The target is a putative SnoaL-like aldol condensation-catalyzing enzyme from Actinomycetes.

Target sequence: MTSNPPTEKNRQLVLEAVSRFGAGDIAGFTELLGENFVSHNPRVAHDPTAQSGRQAFAEYLSGPGSAHLRDATVTAEHLLADGDLVAVHTHVATPQGDLATVDLFRIDSDLIIEHWDVVQPVPAEILHPHGMF

Starting binder: SDEEAYNEAMRPPAEAIEEELAKEIKKIEDEEARERMEEALEEAEGDFDALSELANKVVAILRSQ

Here is the predicted structure of the unmutated complex.
């Protein structure tokens, strides 16, 4: 069963976003967000009377609160798309240790307008040969 | 405890935040505010959630100056 054209377009948009993020291209990444983008990441501060959601998220990605993501190698391991949602299971490899994340993105009019995430550390010891990805 | 296990698992990201926060705090122009943030950083060491909250406070201060 092939995905319909709008869903495939949403998949490609998110793959492009992950690519820009992994390259450290924060400005290019934020161009893919709608102005009133909303992130449900509890670590991203946003006062809607002071900044747009896009601006607040860009500030977070450029600030000290996201330092652990700097210099990371970002690999989208699995991607699921259905309707206006895309979920990405991502390996974030850093010199200090690795993270496994799931990021959900909502797409409207070829822009990412909403985001949720789940983050866990990749443990130093995994009790089987299969790894986390 | 569950809190201790969580903070140990999040130590690598916490350490990255600590290092960058120390640099950003030095950019605070108001001496009293800078000293308070330096104390807060010391108190938050090893605590990922506390460090994330502190990062937001420091960014807000820097934005306002």

All structures and binding effects described here come from computation rather than experiment.

The first mutant is A9V+E20H+L21S+F48Y. On the binder's first helix, A9 touches target P121, E20 touches target P64 and A67, and L21 also meets P64. On the third helix, F48 lies against target R43 and H68. Predicted affinity falls steeply, so the starting design remains the parent. No reliable binding arrangement emerges, which leaves no contacts to show which mutation is responsible.

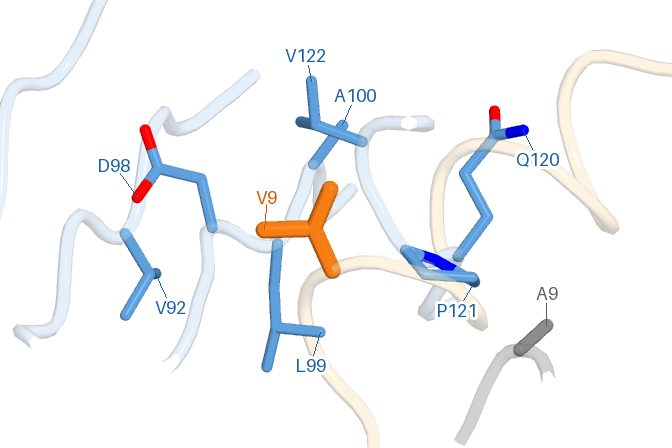
A9V laid onto the parent's pose, with the old side chain gray, the new one orange, and target residues including L99, Q120 and P121 blue. Here and below, any dashes link polar atoms that lie close in one sampled model; only those that persist from model to model count as bonds in the text.

A55P changes a third-helix alanine that rests on target P64. The modelled interface improves, and this becomes the parent. The proline reaches both P64 and G65 of the target loop. Elsewhere, binder Y6 gains target P121, binder A16 gains target Q96, binder I17 trades target G65 for H68, and binder V59 loses target E59. Proline usually strains a helix, so its benefit in this background may come from a small repositioning of the binder as much as from the ring itself.

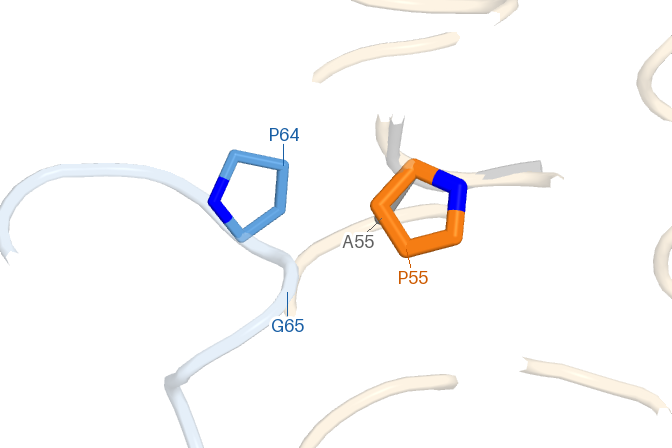
A55P beside target P64 and G65.

P13W replaces a first-helix proline whose only partner is target H68. Predicted affinity is about the same, and the parent stays. The tryptophan keeps H68, spreads across target T94, Q96, G97, D98, L99 and P121, and hydrogen bonds to T94. Binder L51 and V59 also pick up target R43 and E59, respectively. However, binder Y6 and A9 lose target P121, and binder M10 loses target L99, so the large ring may partly be taking over surface its neighbours already covered.

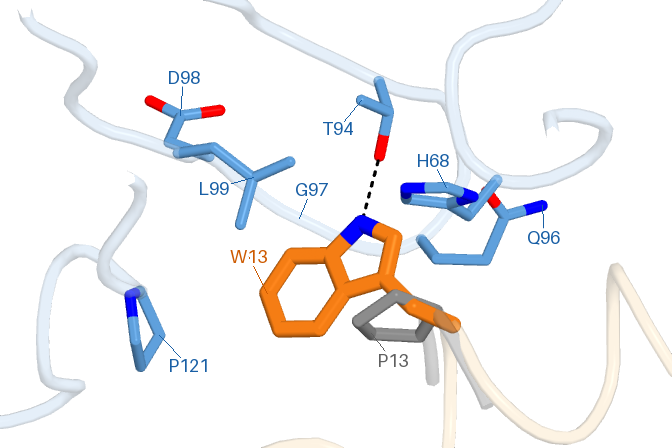
P13W among target H68, T94, Q96, L99 and P121.

In M10K+A16G+L21I+S52N, the original M10 contacts target L99 and P121, A16 contacts target H68 and Q96, L21 meets target P64, and S52 grazes target P42 and R43. The result is a large predicted loss, and the mutant is dropped. It cannot be placed on the target with confidence. A charge on a hydrophobic patch and a helix-loosening glycine are plausible causes, though neither is tested alone.

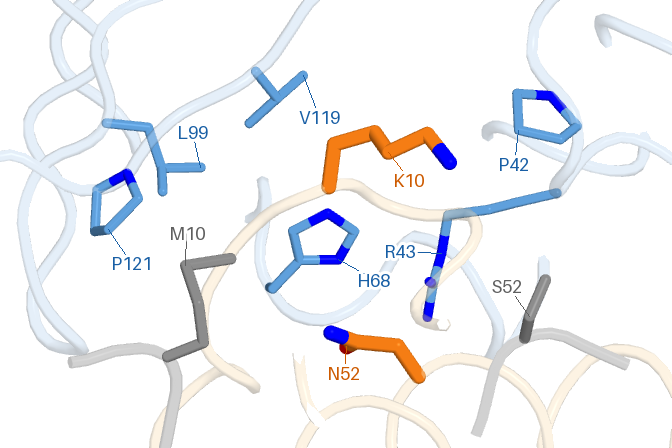
M10K and S52N laid onto the parent's pose, with target P42, R43, L99 and P121.

P13W+F48M again replaces the proline next to target H68, along with the phenylalanine that lies against target R43 and H68 and makes a backbone hydrogen bond with R43. This mutant is predicted to bind far worse and is not kept. W13 makes the same contacts as before, while M48 holds R43 but loses H68. Since P13W alone is neutral on this parent, F48M appears responsible, at least alongside W13. A flexible methionine probably supports the flat arginine and histidine groups less well than phenylalanine does.

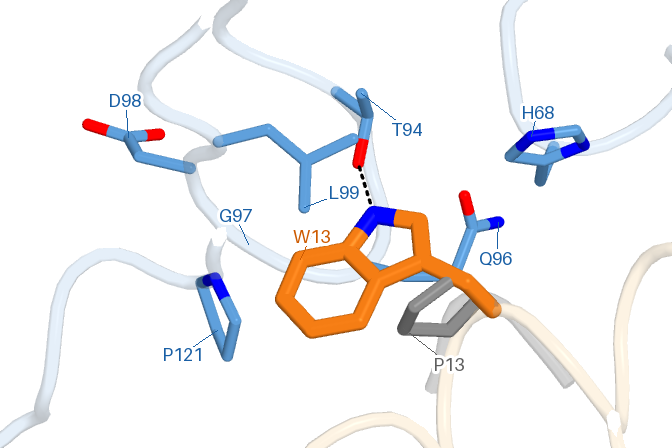
P13W with target H68, T94, Q96, L99 and P121.

P55Y+R63T alters two third-helix residues: P55, which covers target P64 and G65, and R63, which forms a salt bridge with target E59. The modelled interface deteriorates badly, and the parent is unchanged. There is no trustworthy complex to inspect. Tyrosine may be too bulky so close to the target loop, and threonine cannot replace the positive charge.

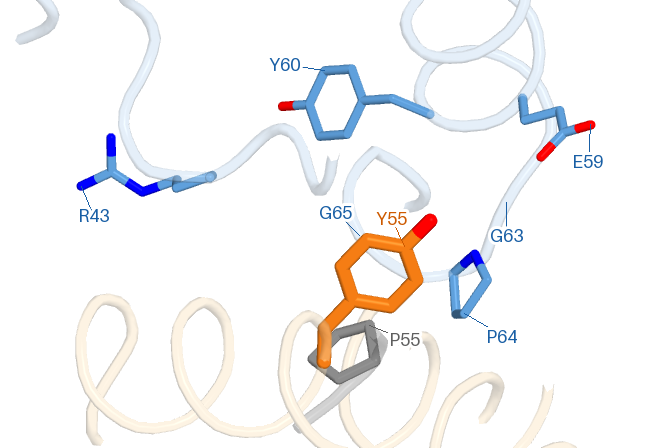
P55Y near target R43, E59, Y60, P64 and G65.

E20S shortens the glutamate lying across target P64 and A67. Predicted affinity hardly moves, so the parent keeps E20. Serine retains P64 but not A67, and binder Y6 comes away from target P121. Both lost contacts, and the negative charge, seem dispensable here.

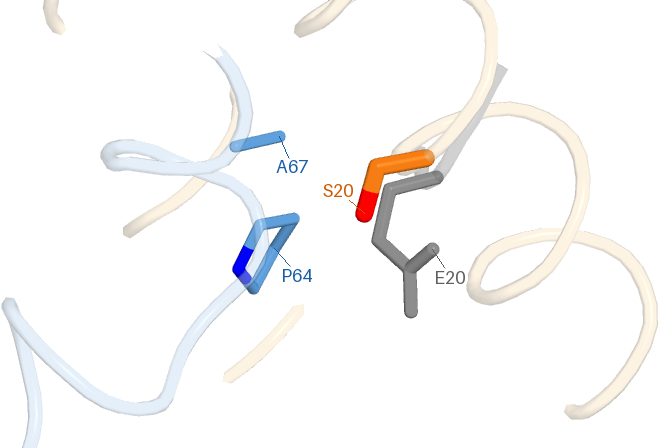
E20S beside target P64 and A67.

Next is P13W+A16V+E29K+S52A. In the parent, P13 touches target H68, A16 touches target H68 and Q96, E29 sits in a loop with no lasting target contact, and S52 skims target P42 and R43. Predicted affinity rises, and all four mutations join A55P in the new parent. W13 again covers H68, the Q96 to L99 stretch and P121, and hydrogen bonds to target T94. V16 adds target A67, and A52 settles against R43, while binder Y6 loses P121. The extra nonpolar packing may complement the tryptophan, which was neutral alone, but no single mutation can be credited.

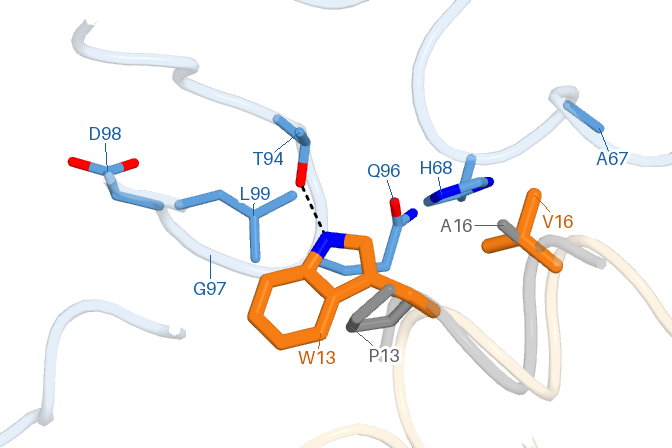
P13W and A16V with target A67, H68, T94, Q96 and L99.

I17S+E20R replaces the first-helix isoleucine resting on target H68 and the glutamate over target P64 and A67. Predicted affinity is much lower, and neither mutation is kept. The binder finds no convincing position on the target. Serine removes most of a hydrophobic side chain, and arginine brings a positive charge near target R70; either could contribute.

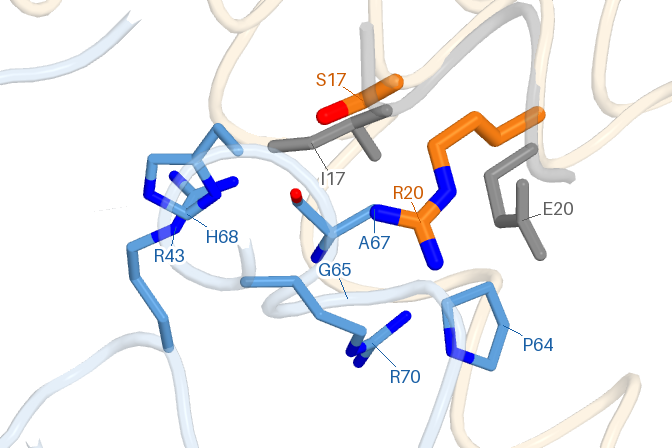
I17S and E20R laid onto the parent's pose, with target P64, A67, H68 and R70.

In A9G+V16T+P55A+R63L, A9 starts out brushing target P121, V16 meets target A67, H68 and Q96, P55 covers target P64 and G65, and R63 pairs with target E59. A large predicted loss follows, so the parent stands. G9 still only brushes P121, and T16 keeps A67 and H68 while hydrogen bonding to Q96. A55 loses G65, and L63 scarcely reaches E59. The broken salt bridge is a likely cost, though glycine in a helix and a more polar residue at 16 could also matter.

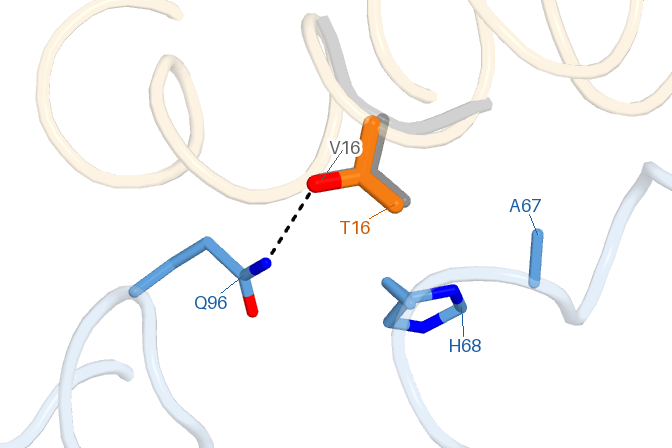
V16T beside target A67, H68 and Q96.

R36E reverses the charge of a second-helix residue that has no consistent contact with the target. The mutant is predicted to bind about as well as the parent and is not carried forward. Glutamate does not engage the target either, which probably explains the indifference.

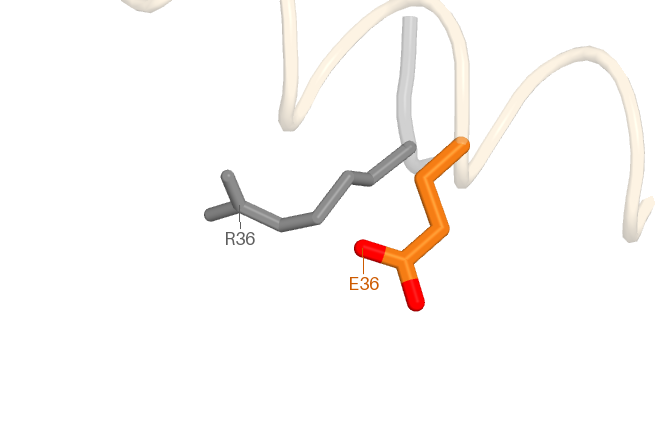
R36E, with no target residue close enough to be drawn.

I17D+A52E+P55L+R63E changes I17 against target H68, A52 against target R43, P55 against target P64 and G65, and R63 in its salt bridge with target E59. Predicted affinity falls sharply, and the mutant is set aside. Its placement is too uncertain to give contacts. Aspartate would put a charge where a hydrophobic side chain sat, binder E63 would repel target E59, and leucine might crowd the loop, but these effects cannot be separated.

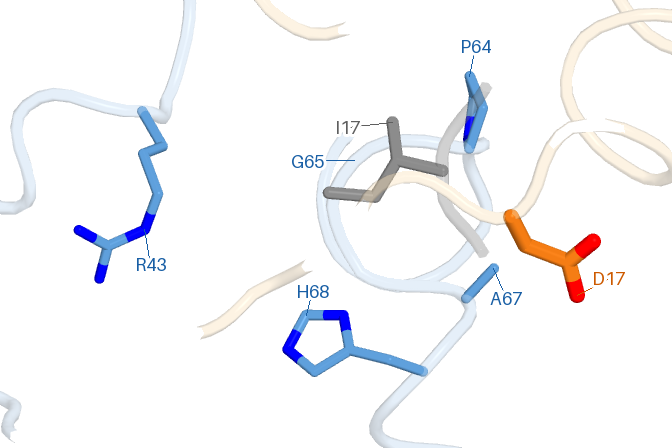
I17D near target R43, P64, G65, A67 and H68.

W13P+F48I restores the original proline in place of the tryptophan spanning target H68, T94, Q96 to L99 and P121, and replaces the phenylalanine on target R43. The modelled interface deteriorates severely, so the parent keeps both aromatics. No dependable complex is predicted. Earlier parents docked with P13, which casts suspicion on the branched isoleucine at 48 or on removing both rings together.

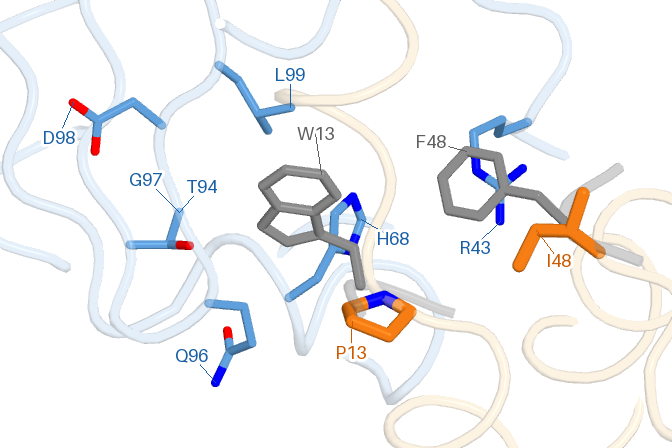
W13P and F48I laid onto the parent's pose, with target R43, H68, T94, Q96 and L99.

E3K+P55A reverses a charge near the binder's N terminus, where E3 has no stable target partner, and reverts the proline over target P64 and G65. This brings a predicted gain and becomes the parent. K3 has no stable partner either, and A55 touches only P64. Meanwhile, binder I17 regains target G65, and binder N56 hydrogen bonds to the backbone of target R43. With W13, V16 and A52 present, a more regular third helix may fit better, and lysine may suit the target's overall negative charge. Neither mutation is isolated, but P55A now looks an unlikely cause of the predicted loss with A9G+V16T+P55A+R63L.

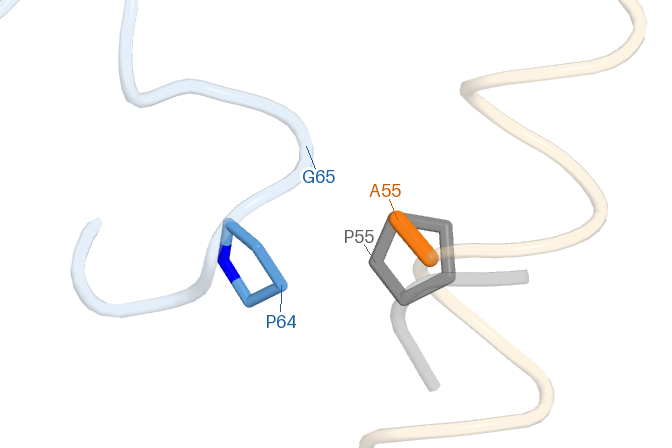
P55A beside target P64 and G65.

A9F+I17L enlarges the alanine that grazes target P121 and reshapes the isoleucine on target G65 and H68. The mutant is predicted to bind far worse and is discarded. F9 makes fuller contact with P121, but L17 loses G65, and binder F48 loses its backbone hydrogen bond with target R43. The added ring or leucine's different branching may nudge the binder out of position.

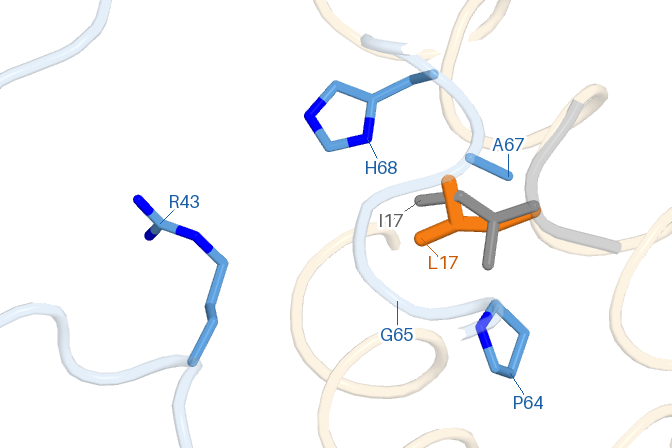
I17L near target R43, P64, G65, A67 and H68.

I17L+E20S changes the same isoleucine on target G65 and H68, together with the glutamate over target P64 and A67. Predicted affinity is lower, and the parent is retained. L17 again loses G65, S20 loses A67, and the hydrogen bond between binder F48 and target R43 again disappears. Because E20S was neutral on an earlier parent and both leucine mutants lose G65 and that bond, I17L is the likelier cause. Shape seems to matter here as well as hydrophobicity.

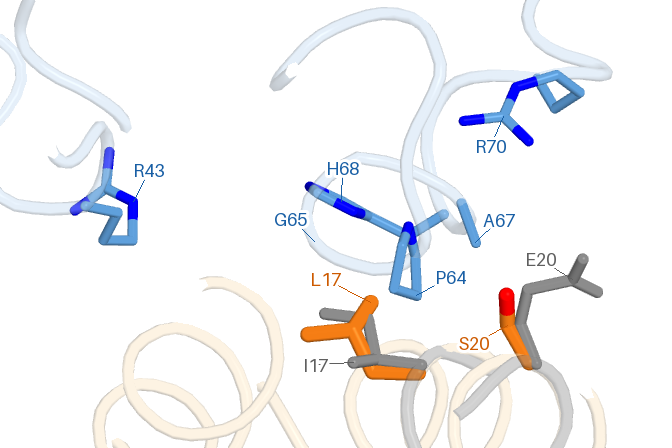
I17L and E20S with target R43, P64, G65, A67 and H68.

The best design overall is the E3K+P55A mutant, which differs from the start by E3K+P13W+A16V+E29K+S52A. It is predicted to bind far better than the starting binder, and its interface is modelled with confidence.

Final binder: SDKEAYNEAMRPWAEVIEEELAKEIKKIKDEEARERMEEALEEAEGDFDALAELANKVVAILRSQ

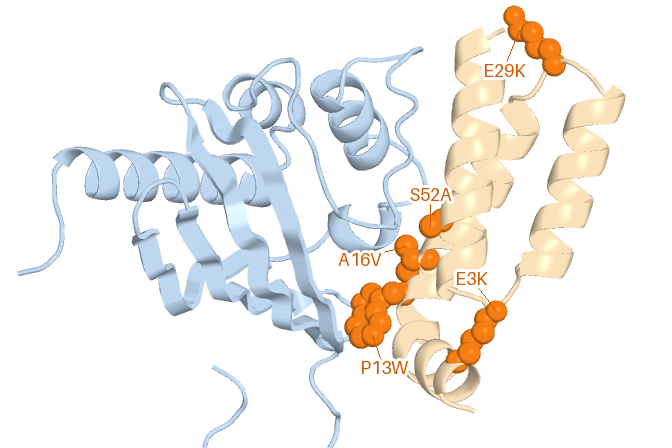
The final complex, with the target pale blue, the binder pale orange, and side chains that differ from the start as orange spheres.

The predictions favor a binder that lays its first and third helices across the target's loops and H68. On the first helix, they favor tryptophan at 13, reaching target T94 and Q96 to L99, in combination with valine at 16 and the third helix's alanine at 52; the tryptophan alone gives no predicted gain. Position 17 prefers isoleucine against target G65 and H68. Binder M10 covers target P121, while binder E20, L21 and E24 gather around target P64.

On the third helix, the predictions favor phenylalanine at 48 against target R43 and H68, with binder D49, A52 and N56 also engaging R43. Position 55 suits a compact residue on target P64, alanine or proline depending on the background, and arginine at 63 pairs with target E59. They argue against replacing binder I17, F48 or R63, adding bulk at 55, and putting glycine in the first helix, although these warnings come from mutants carrying several mutations at once.